The target is a DUF3298 domain-containing protein from Desulfovibrionaceae.

Target sequence: MLAPEKDAVVSYALASKKNLEIALNVIESRNQILVSIYNSFGQKLKSAFFNSLEDSSMWTYKNTYADEGIVSYAGIAFQKQAWANKDIWLNLEAQSGGVRDFIIGLSKDKDIEGIVNNSVVDELNKEFGPGSQSKYWVWFQRVKQFSFWDDKKVLLALKYDDEPVCYFSDLFSRINKILMPAIDDYCA

Starting binder sequence: MARDYSPEDRLFHLKNSLEFVREHRGEFTPEQLALFRADYRANFEVIKGDPEVAAEFRELFGEELARR

Computed backbone of the complex, before any changes:
């Protein structure tokens, strides 16, 4: 039930010229607020994922929100340095409006094939259920929790709760454990 | 990551989204389903210059876009 709470917010915003100016400034800052939440979340996710690695020194982190703001297919990704010339990333990518309907998996340069064999894909499918493949993705699945980053409950969880960091870092770590040996061999 | 997907690749990922929505419809609120549909419409505006892709989109997405 949001209507009574929204009515009170609207009444407060319209109660004076000063209140209306504040409300309009907040509205104008919406995307900046979201980007700030996503950047802070990304740093926590980076720390958690890097802590799961034996050696994070040759890994890089990329956050589209920090670099470009809210744009189509924005997200958070991780890469070993040796993977860079093939554009191979462990990648969490929004499919809708830059902030919704995320997929997670291994992305690649569209012109590269054969990074993993069928047994690696079978292992991913056994661990996570069936995934999909495309020109840009060796394997991916749609994210089932915390996938709408413009939803109020999700935004609050990204900012203040540990559960989203635990959820996404666990996904990245488990996907990486299955994929990294094959990718390292391919890029060697 | 920000990508410059071709119209064909955009349609592929939209089809993957539609299949997911159909399989999991009961897990989404009406508001969330409306957001999926808005995204499909926005992506059509990007792909509509490719006649073959646009025709396939219309065939696959017509029923979903008719929903409220």
């Amino acid at each position: 039930m949001l209507a009574p709470e929204k009515d009170a917010v609207v009444s407060y915003a319209l109660a004076s010229k000063k209140n209306l100016e504040i409300a309009l400034n907040v509205i104008e800052s919406r995307n900046q607020i979201l980007v700030s939440i996503y950047n802070s979340f990304g740093q926590k996710l980076k720390s958690a994922f890097f802590n799961s690695l034996e050696d994070s020194s040759m890994w890089t982190y990329k956050n589209t929100y920090a670099d470009e703001g809210i744009v189509s297919y924005a997200g958070i990704a991780f890469q070993k340095q040796a993977w860079a010339n093939k554009d191979i990333w462990l990648n969490l990518e929004a499919q809708s409006g830059g902030v919704r309907d995320f997929i997670i998996g291994l992305s690649k340069d569209k012109d590269i094939e054969g990074i993993v064999n069928n047994s690696v894909v079978d292992e991913l499918n056994k661990e996570f259920g069936p995934g999909s493949q495309s020109k840009y993705w060796v394997w991916f699945q749609r994210v089932k929790q915390f996938s709408f980053w413009d939803d109020k409950k999700v935004l609050l969880a990204l900012k203040y709760d540990d559960e989203p960091v635990c959820y996404f870092s666990d996904l990245f770590s488990r996907i990486n454990k299955i994929l990294m040996p094959a990718i390292d061999d391919y890029c060697a | 990551m920000a990508r410059d997907y071709s119209p064909e690749d955009r349609l592929f990922h939209l089809k993957n989204s539609l299949e997911f929505v159909r399989e999991h419809r009961g897990e989404f609120t009406p508001e969330q389903l409306a957001l999926f549909r808005a995204d499909y419409r926005a992506n059509f505006e990007v792909i509509k210059g490719d006649p073959e892709v646009a025709a396939e989109f219309r065939e696959l997405f017509g029923e979903e876009l008719a929903r409220r």

All structures and outcomes here are computed predictions, and none has been checked by experiment.

## Variant 1: D9T and F28S

Problem: The starting binder is the first template. Its Asp9, in helix 1, rests against target Tyr136, and its loop residue Phe28 against target Phe148. What do D9T and F28S do?

Solution: Predicted binding is much weaker, and the binder cannot be placed reliably. Losing an aromatic contact may contribute, but the two substitutions cannot be judged separately.

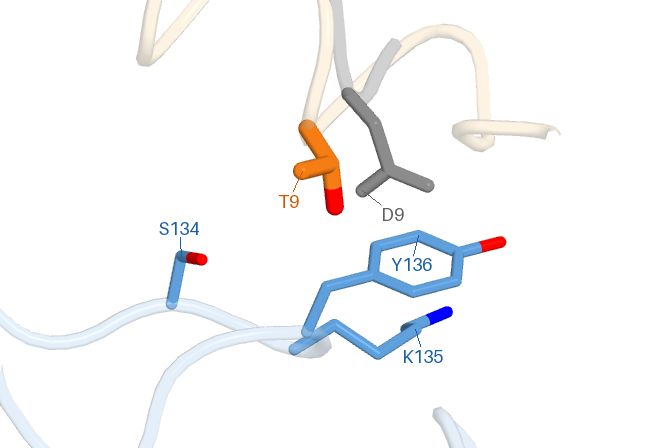
D9T near target Ser134, Lys135 and Tyr136, with the old side chain gray, the new one orange and target residues blue. Each close-up shows one of several predicted models, with close polar atoms joined by dashes; the text goes by what most predictions agree on, which may be fewer bonds.

## Variant 2: N43Y

Problem: Binder Asn43, in helix 2, hydrogen-bonds to target Tyr73. How does N43Y compare?

Solution: It is predicted to destabilize the complex. Tyr43 only grazes target Ser72 and Tyr73, and binder Arg3 loses its salt bridge to target Glu93, although contacts form elsewhere. The large ring seems a poor replacement for a compact hydrogen-bonding group.

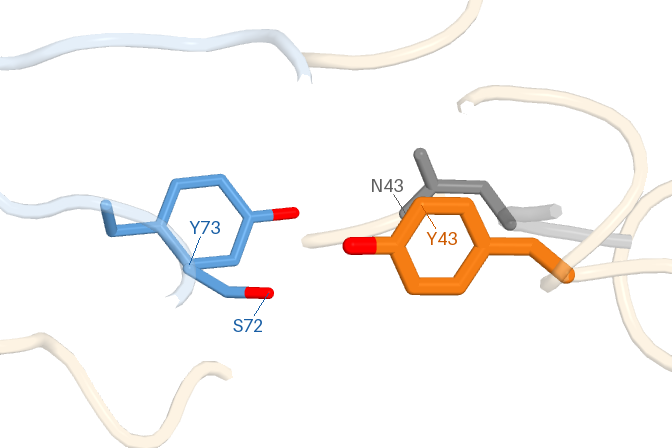
N43Y beside target Ser72 and Tyr73.

## Variant 3: L35R and F36Y

Problem: In binder helix 2, Leu35 touches target Arg100, while Phe36 meets target Asp101 and Phe148. What follows from L35R with F36Y?

Solution: Predicted binding is stronger, and this variant becomes the template. Arg35 lies along target Phe148 and forms a salt bridge with target Asp150, despite the nearby positive charge of Arg100. Tyr36 keeps the old ring's contacts. Arginine's long chain and charged tip plausibly suit this aromatic and acidic patch, though either substitution could be responsible.

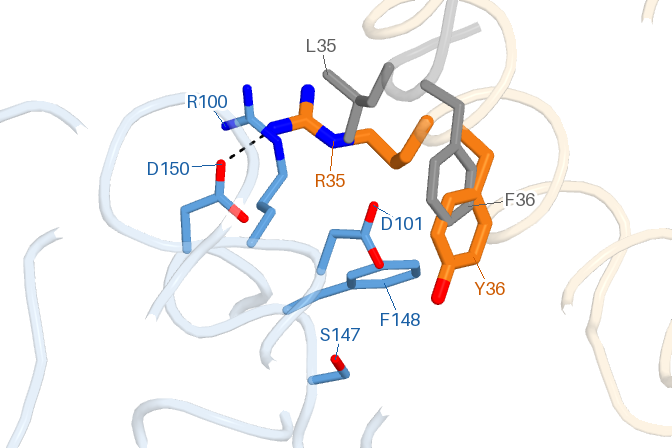
L35R and F36Y with target Arg100, Asp101, Ser147, Phe148 and Asp150.

## Variant 4: N16D and F20Y

Problem: In binder helix 1, Asn16 hydrogen-bonds to target Ser132 and Arg142 and touches Phe140. Binder Phe20 lies against target Arg142 and Lys144. How do N16D and F20Y fare?

Solution: The pair weakens predicted binding. Asp16 keeps its partners and now makes a salt bridge with target Arg142, but Tyr20 no longer reaches target Lys144. That loss, or changes around the binder's N-terminus, may outweigh the new charge pair.

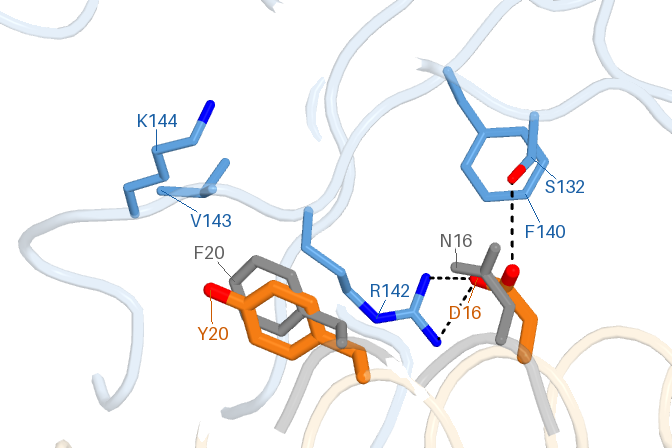
N16D and F20Y with target Ser132, Phe140, Arg142, Val143 and Lys144.

## Variant 5: Q32E and A42R

Problem: In binder helix 2, Gln32 touches target Phe148, and Ala42 has no lasting contact with the target. What happens with Q32E and A42R?

Solution: They are predicted to stabilize the complex, and both enter the template. Glu32 makes no consistent contact, while Arg42 lies against target Arg100 despite their like charges. Binder Asp39 gains contact with target Phe148 and binder Asn43 hydrogen-bonds to target Ser96, although the salt bridge to target Asp150 goes. Helix 2 may be better seated, but neither substitution can take sole credit.

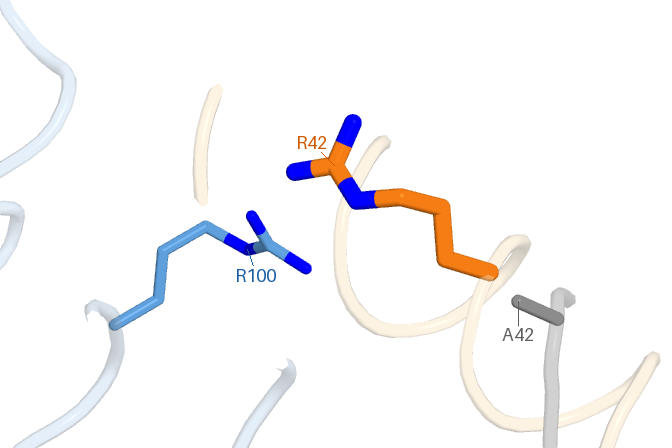
A42R beside target Arg100.

## Variant 6: F12R

Problem: Binder Phe12, in helix 1, sits against target Ser134. What is the effect of F12R?

Solution: Predicted binding is stronger, so Arg12 joins the template. It makes no persistent target contact, and the contacts leave the gain unexplained. A charged side chain may simply suit this polar edge better than a hydrophobic ring.

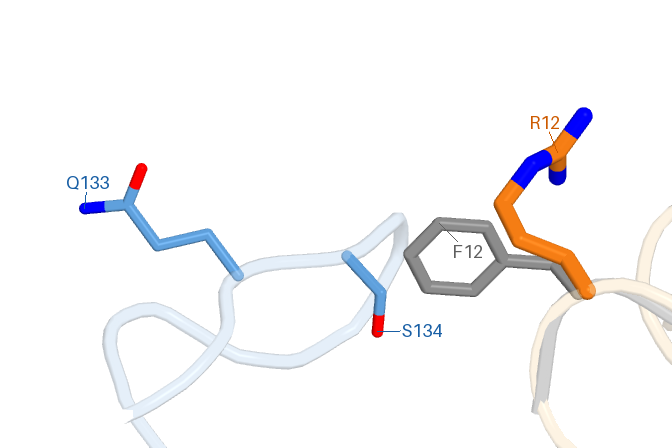
F12R near target Gln133 and Ser134.

## Variant 7: F20N

Problem: The ring of binder Phe20 spans target Arg142 and Lys144. What does F20N do on its own?

Solution: Predicted binding falls sharply. Asn20 touches Arg142 but loses Lys144, and binder Asp4 loses a backbone hydrogen bond to target Lys135. A small amide probably cannot cover both long, positively charged side chains as an aromatic face can.

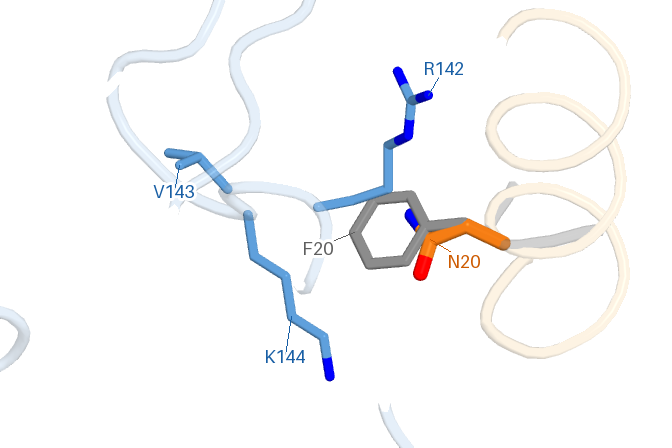
F20N with target Arg142, Val143 and Lys144.

## Variant 8: Y5L and R42Q

Problem: Tyr5, in the binder's N-terminal loop, nestles against target Tyr73 and Tyr136. Binder Arg42 lies against target Arg100. How does the template respond to Y5L and R42Q?

Solution: The pair is predicted to destabilize the complex greatly, leaving no trustworthy binding position. Glutamine removes a like-charge pairing, but leucine removes a ring from an aromatic cluster. The latter seems the likelier cost, though it is not isolated here.

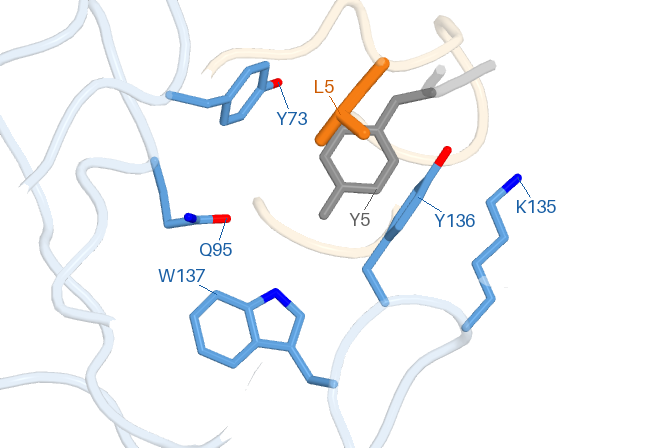
Y5L with target Tyr73, Gln95, Lys135, Tyr136 and Trp137.

## Variant 9: Y5S

Problem: Binder Tyr5 contacts both target Tyr73 and Tyr136. What happens with Y5S alone?

Solution: Predicted binding is far weaker. Ser5 touches and hydrogen-bonds to target Tyr73 but loses Tyr136. The backbone hydrogen bonds from binder Asp4 to target Lys135 and Tyr136 disappear, as does the bond from binder Arg10 to Tyr73. The ring probably holds the whole loop in place, which would also fit the leucine result.

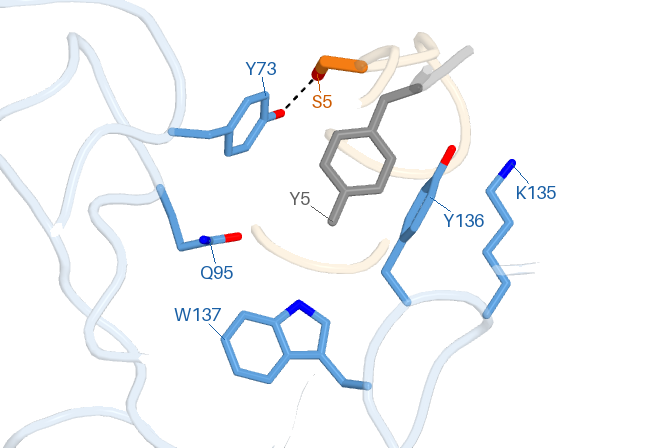
Y5S with target Tyr73, Gln95, Lys135, Tyr136 and Trp137.

## Variant 10: F20I and F28R

Problem: Binder Phe20 covers target Arg142 and Lys144, while the binder's loop residue Phe28 now just brushes Lys144. What do F20I and F28R bring?

Solution: Predicted binding is much weaker, and the binder's placement becomes uncertain. Isoleucine is hydrophobic but lacks a flat aromatic face, and Arg28 could add positive charge near target Lys144. Either might explain the loss.

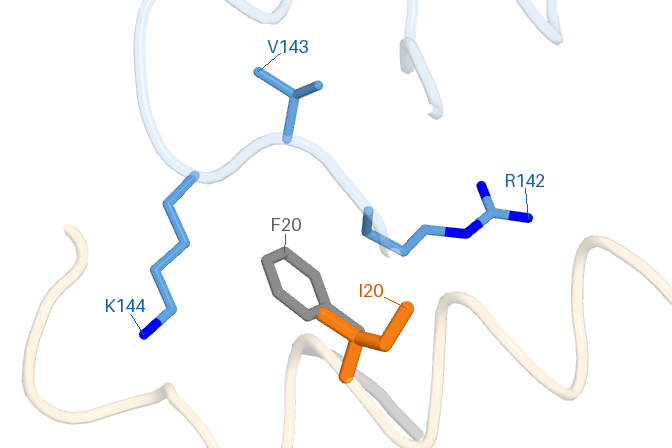
F20I, overlaid on the template's pose, with target Arg142, Val143 and Lys144.

## Variant 11: F20D and H24E

Problem: Binder Phe20 meets target Arg142 and Lys144, and His24, a turn further along helix 1, also touches Lys144. How do F20D and H24E affect the complex?

Solution: They are predicted to destabilize it severely, and no dependable arrangement emerges. Acids might seem natural partners for these basic target residues, but opposite charge apparently does not make up for the lost rings.

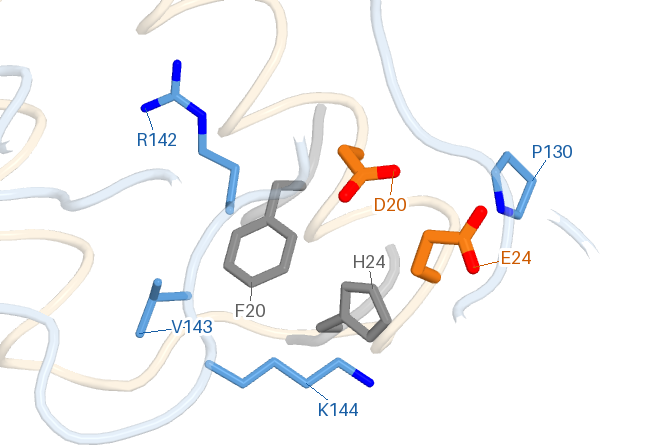
F20D and H24E, overlaid on the template's pose, with target Pro130, Arg142, Val143 and Lys144.

## Variant 12: S17N and R35D

Problem: Binder Ser17, in helix 1, hydrogen-bonds to target Asp101 and touches Arg142. Binder Arg35 lies against target Phe148 and now forms a salt bridge with Asp151. What results from S17N with R35D?

Solution: Predicted binding drops steeply. Asn17 preserves the serine's contacts. Asp35 still touches target Phe148 but puts a negative charge beside target Asp151. Turning attraction into repulsion is the likelier cause, although Asn17 may contribute.

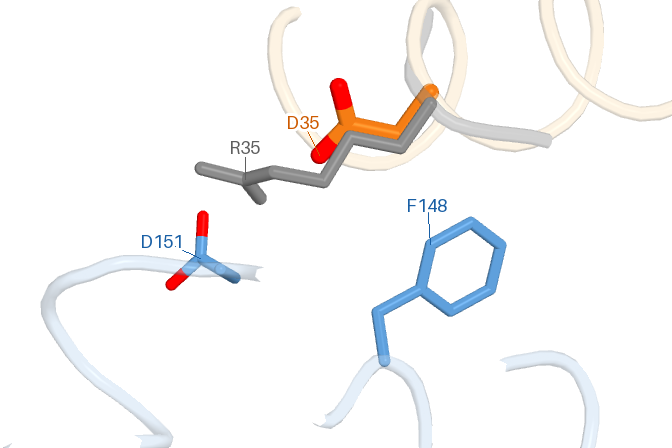
R35D with target Phe148 and Asp151.

## Variant 13: R3E and F20L

Problem: Arg3, in the binder's N-terminal loop, rests against target Tyr73 and Tyr136 and forms a salt bridge with Glu93. Binder Phe20 covers target Arg142 and Lys144. What do R3E and F20L do?

Solution: Predicted binding is far weaker, with no reliable placement of the binder. Glu3 would probably repel target Glu93, and Leu20 lacks the aromatic ring. Their shares of the loss are unknown.

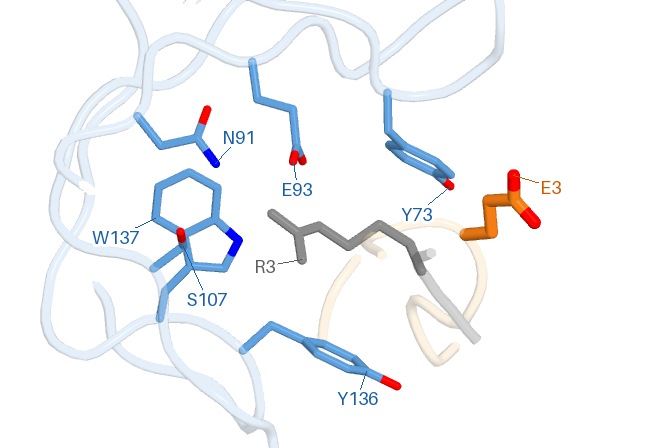
R3E with target Tyr73, Asn91, Glu93, Ser107, Tyr136 and Trp137.

## Variant 14: R3I and N16Y

Problem: Binder Arg3 engages target Tyr73, Glu93 and Tyr136. Binder Asn16 hydrogen-bonds to target Ser132 and Arg142 and touches Phe140. How does R3I with N16Y compare?

Solution: The variant is predicted to destabilize the complex greatly. The binder shifts, Ile3 finds no regular partner, and Tyr16 only skims target Gln95. Binder Asp4 and Arg10 also lose hydrogen bonds to the target. Isoleucine cannot form the salt bridge, and tyrosine may be too bulky for the asparagine's site, so either could drive the movement.

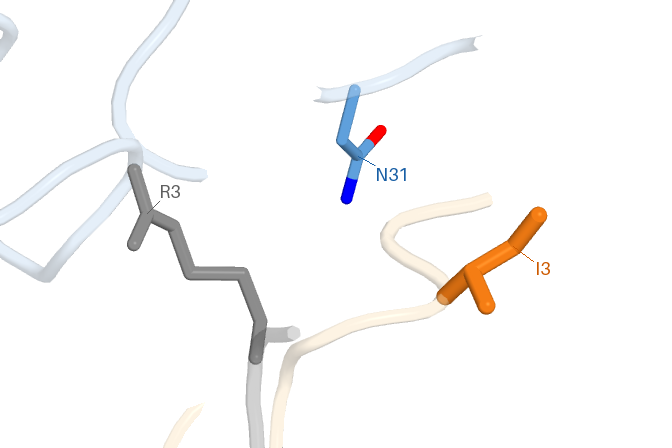
R3I, with the template binder overlaid on the new pose and target Asn31 drawn.

## Variant 15: Y36M and N43D

Problem: In binder helix 2, Tyr36 sits against target Phe148 and Asn43 hydrogen-bonds to target Ser96. What is the outcome of Y36M and N43D?

Solution: Predicted binding is much weaker, and the binding geometry is unresolved. Methionine gives up ring-to-ring contact, while aspartate adds negative charge to a helix that already faces target Asp101. Both are plausible costs.

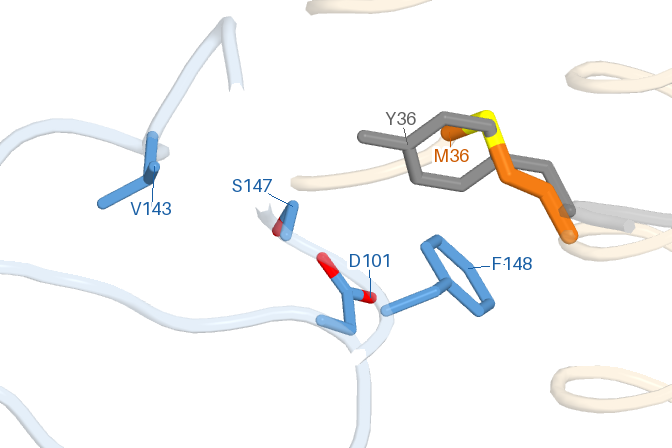
Y36M, overlaid on the template's pose, with target Asp101, Val143, Ser147 and Phe148.

## Variant 16: R35A and N43R

Problem: Binder Arg35 engages target Phe148 and Asp151, and binder Asn43 hydrogen-bonds to target Ser96. What happens with R35A and N43R?

Solution: The pair greatly weakens predicted binding. Ala35 touches target Phe148 but loses Asp151. Arg43 trades the hydrogen bond for looser contact with target Ser96 and a salt bridge with Asp101, while some contacts near the binder's N-terminus are lost. The new salt bridge apparently fails to compensate, though neither substitution is tested alone.

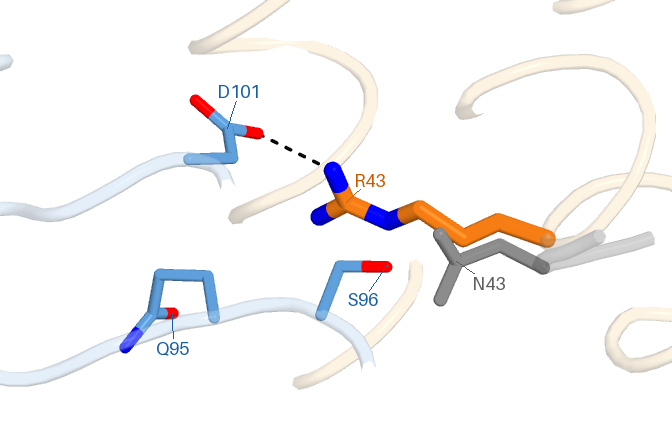
N43R with target Gln95, Ser96 and Asp101.

## What this target wants from a binder

The best design is variant 6, which carries F12R, Q32E, L35R, F36Y and A42R. Its modelled interface is confident, and its predicted binding is far stronger than that of the starting binder.

Final binder sequence: MARDYSPEDRLRHLKNSLEFVREHRGEFTPEELARYRADYRRNFEVIKGDPEVAAEFRELFGEELARR

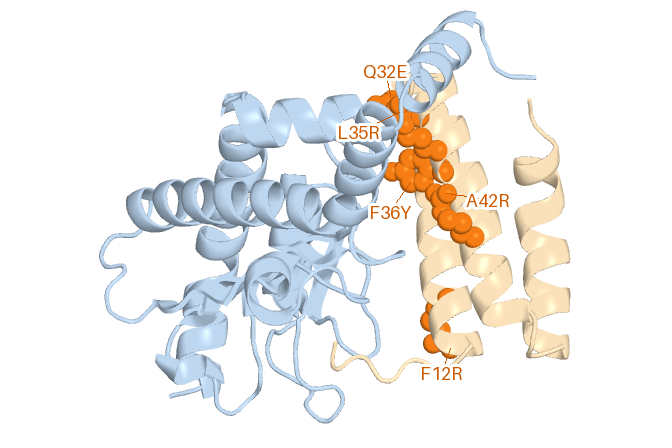
The final complex, with the target pale blue, the binder pale orange and side chains that differ from the start as orange spheres.

In the binder's N-terminal loop, the predictions favor an aromatic Tyr5 against target Tyr73 and Tyr136, and a positive Arg3 beside target Glu93.

In helix 1, they favor Phe20 across target Arg142 and Lys144. Binder His13, Asn16 and Ser17 supply hydrogen bonds nearby, and His24 and Glu27 also meet Lys144. Arginine is preferred to phenylalanine at binder position 12, even without a lasting contact.

In helix 2, they favor Arg35 by target Phe148 and Asp151, an aromatic ring at position 36, and a compact, neutral Asn43 by target Ser96. Binder Glu32 and Arg42 are favored as a pair.

The predictions argue most directly against small polar residues at binder positions 5 and 20, and against tyrosine at 43. Evidence from paired substitutions also discourages aliphatic residues at 5 and 20, acids at 3 and 35, and a bulky ring at 16. An added salt bridge is not enough to ensure stronger predicted binding when existing packing and hydrogen bonds are lost.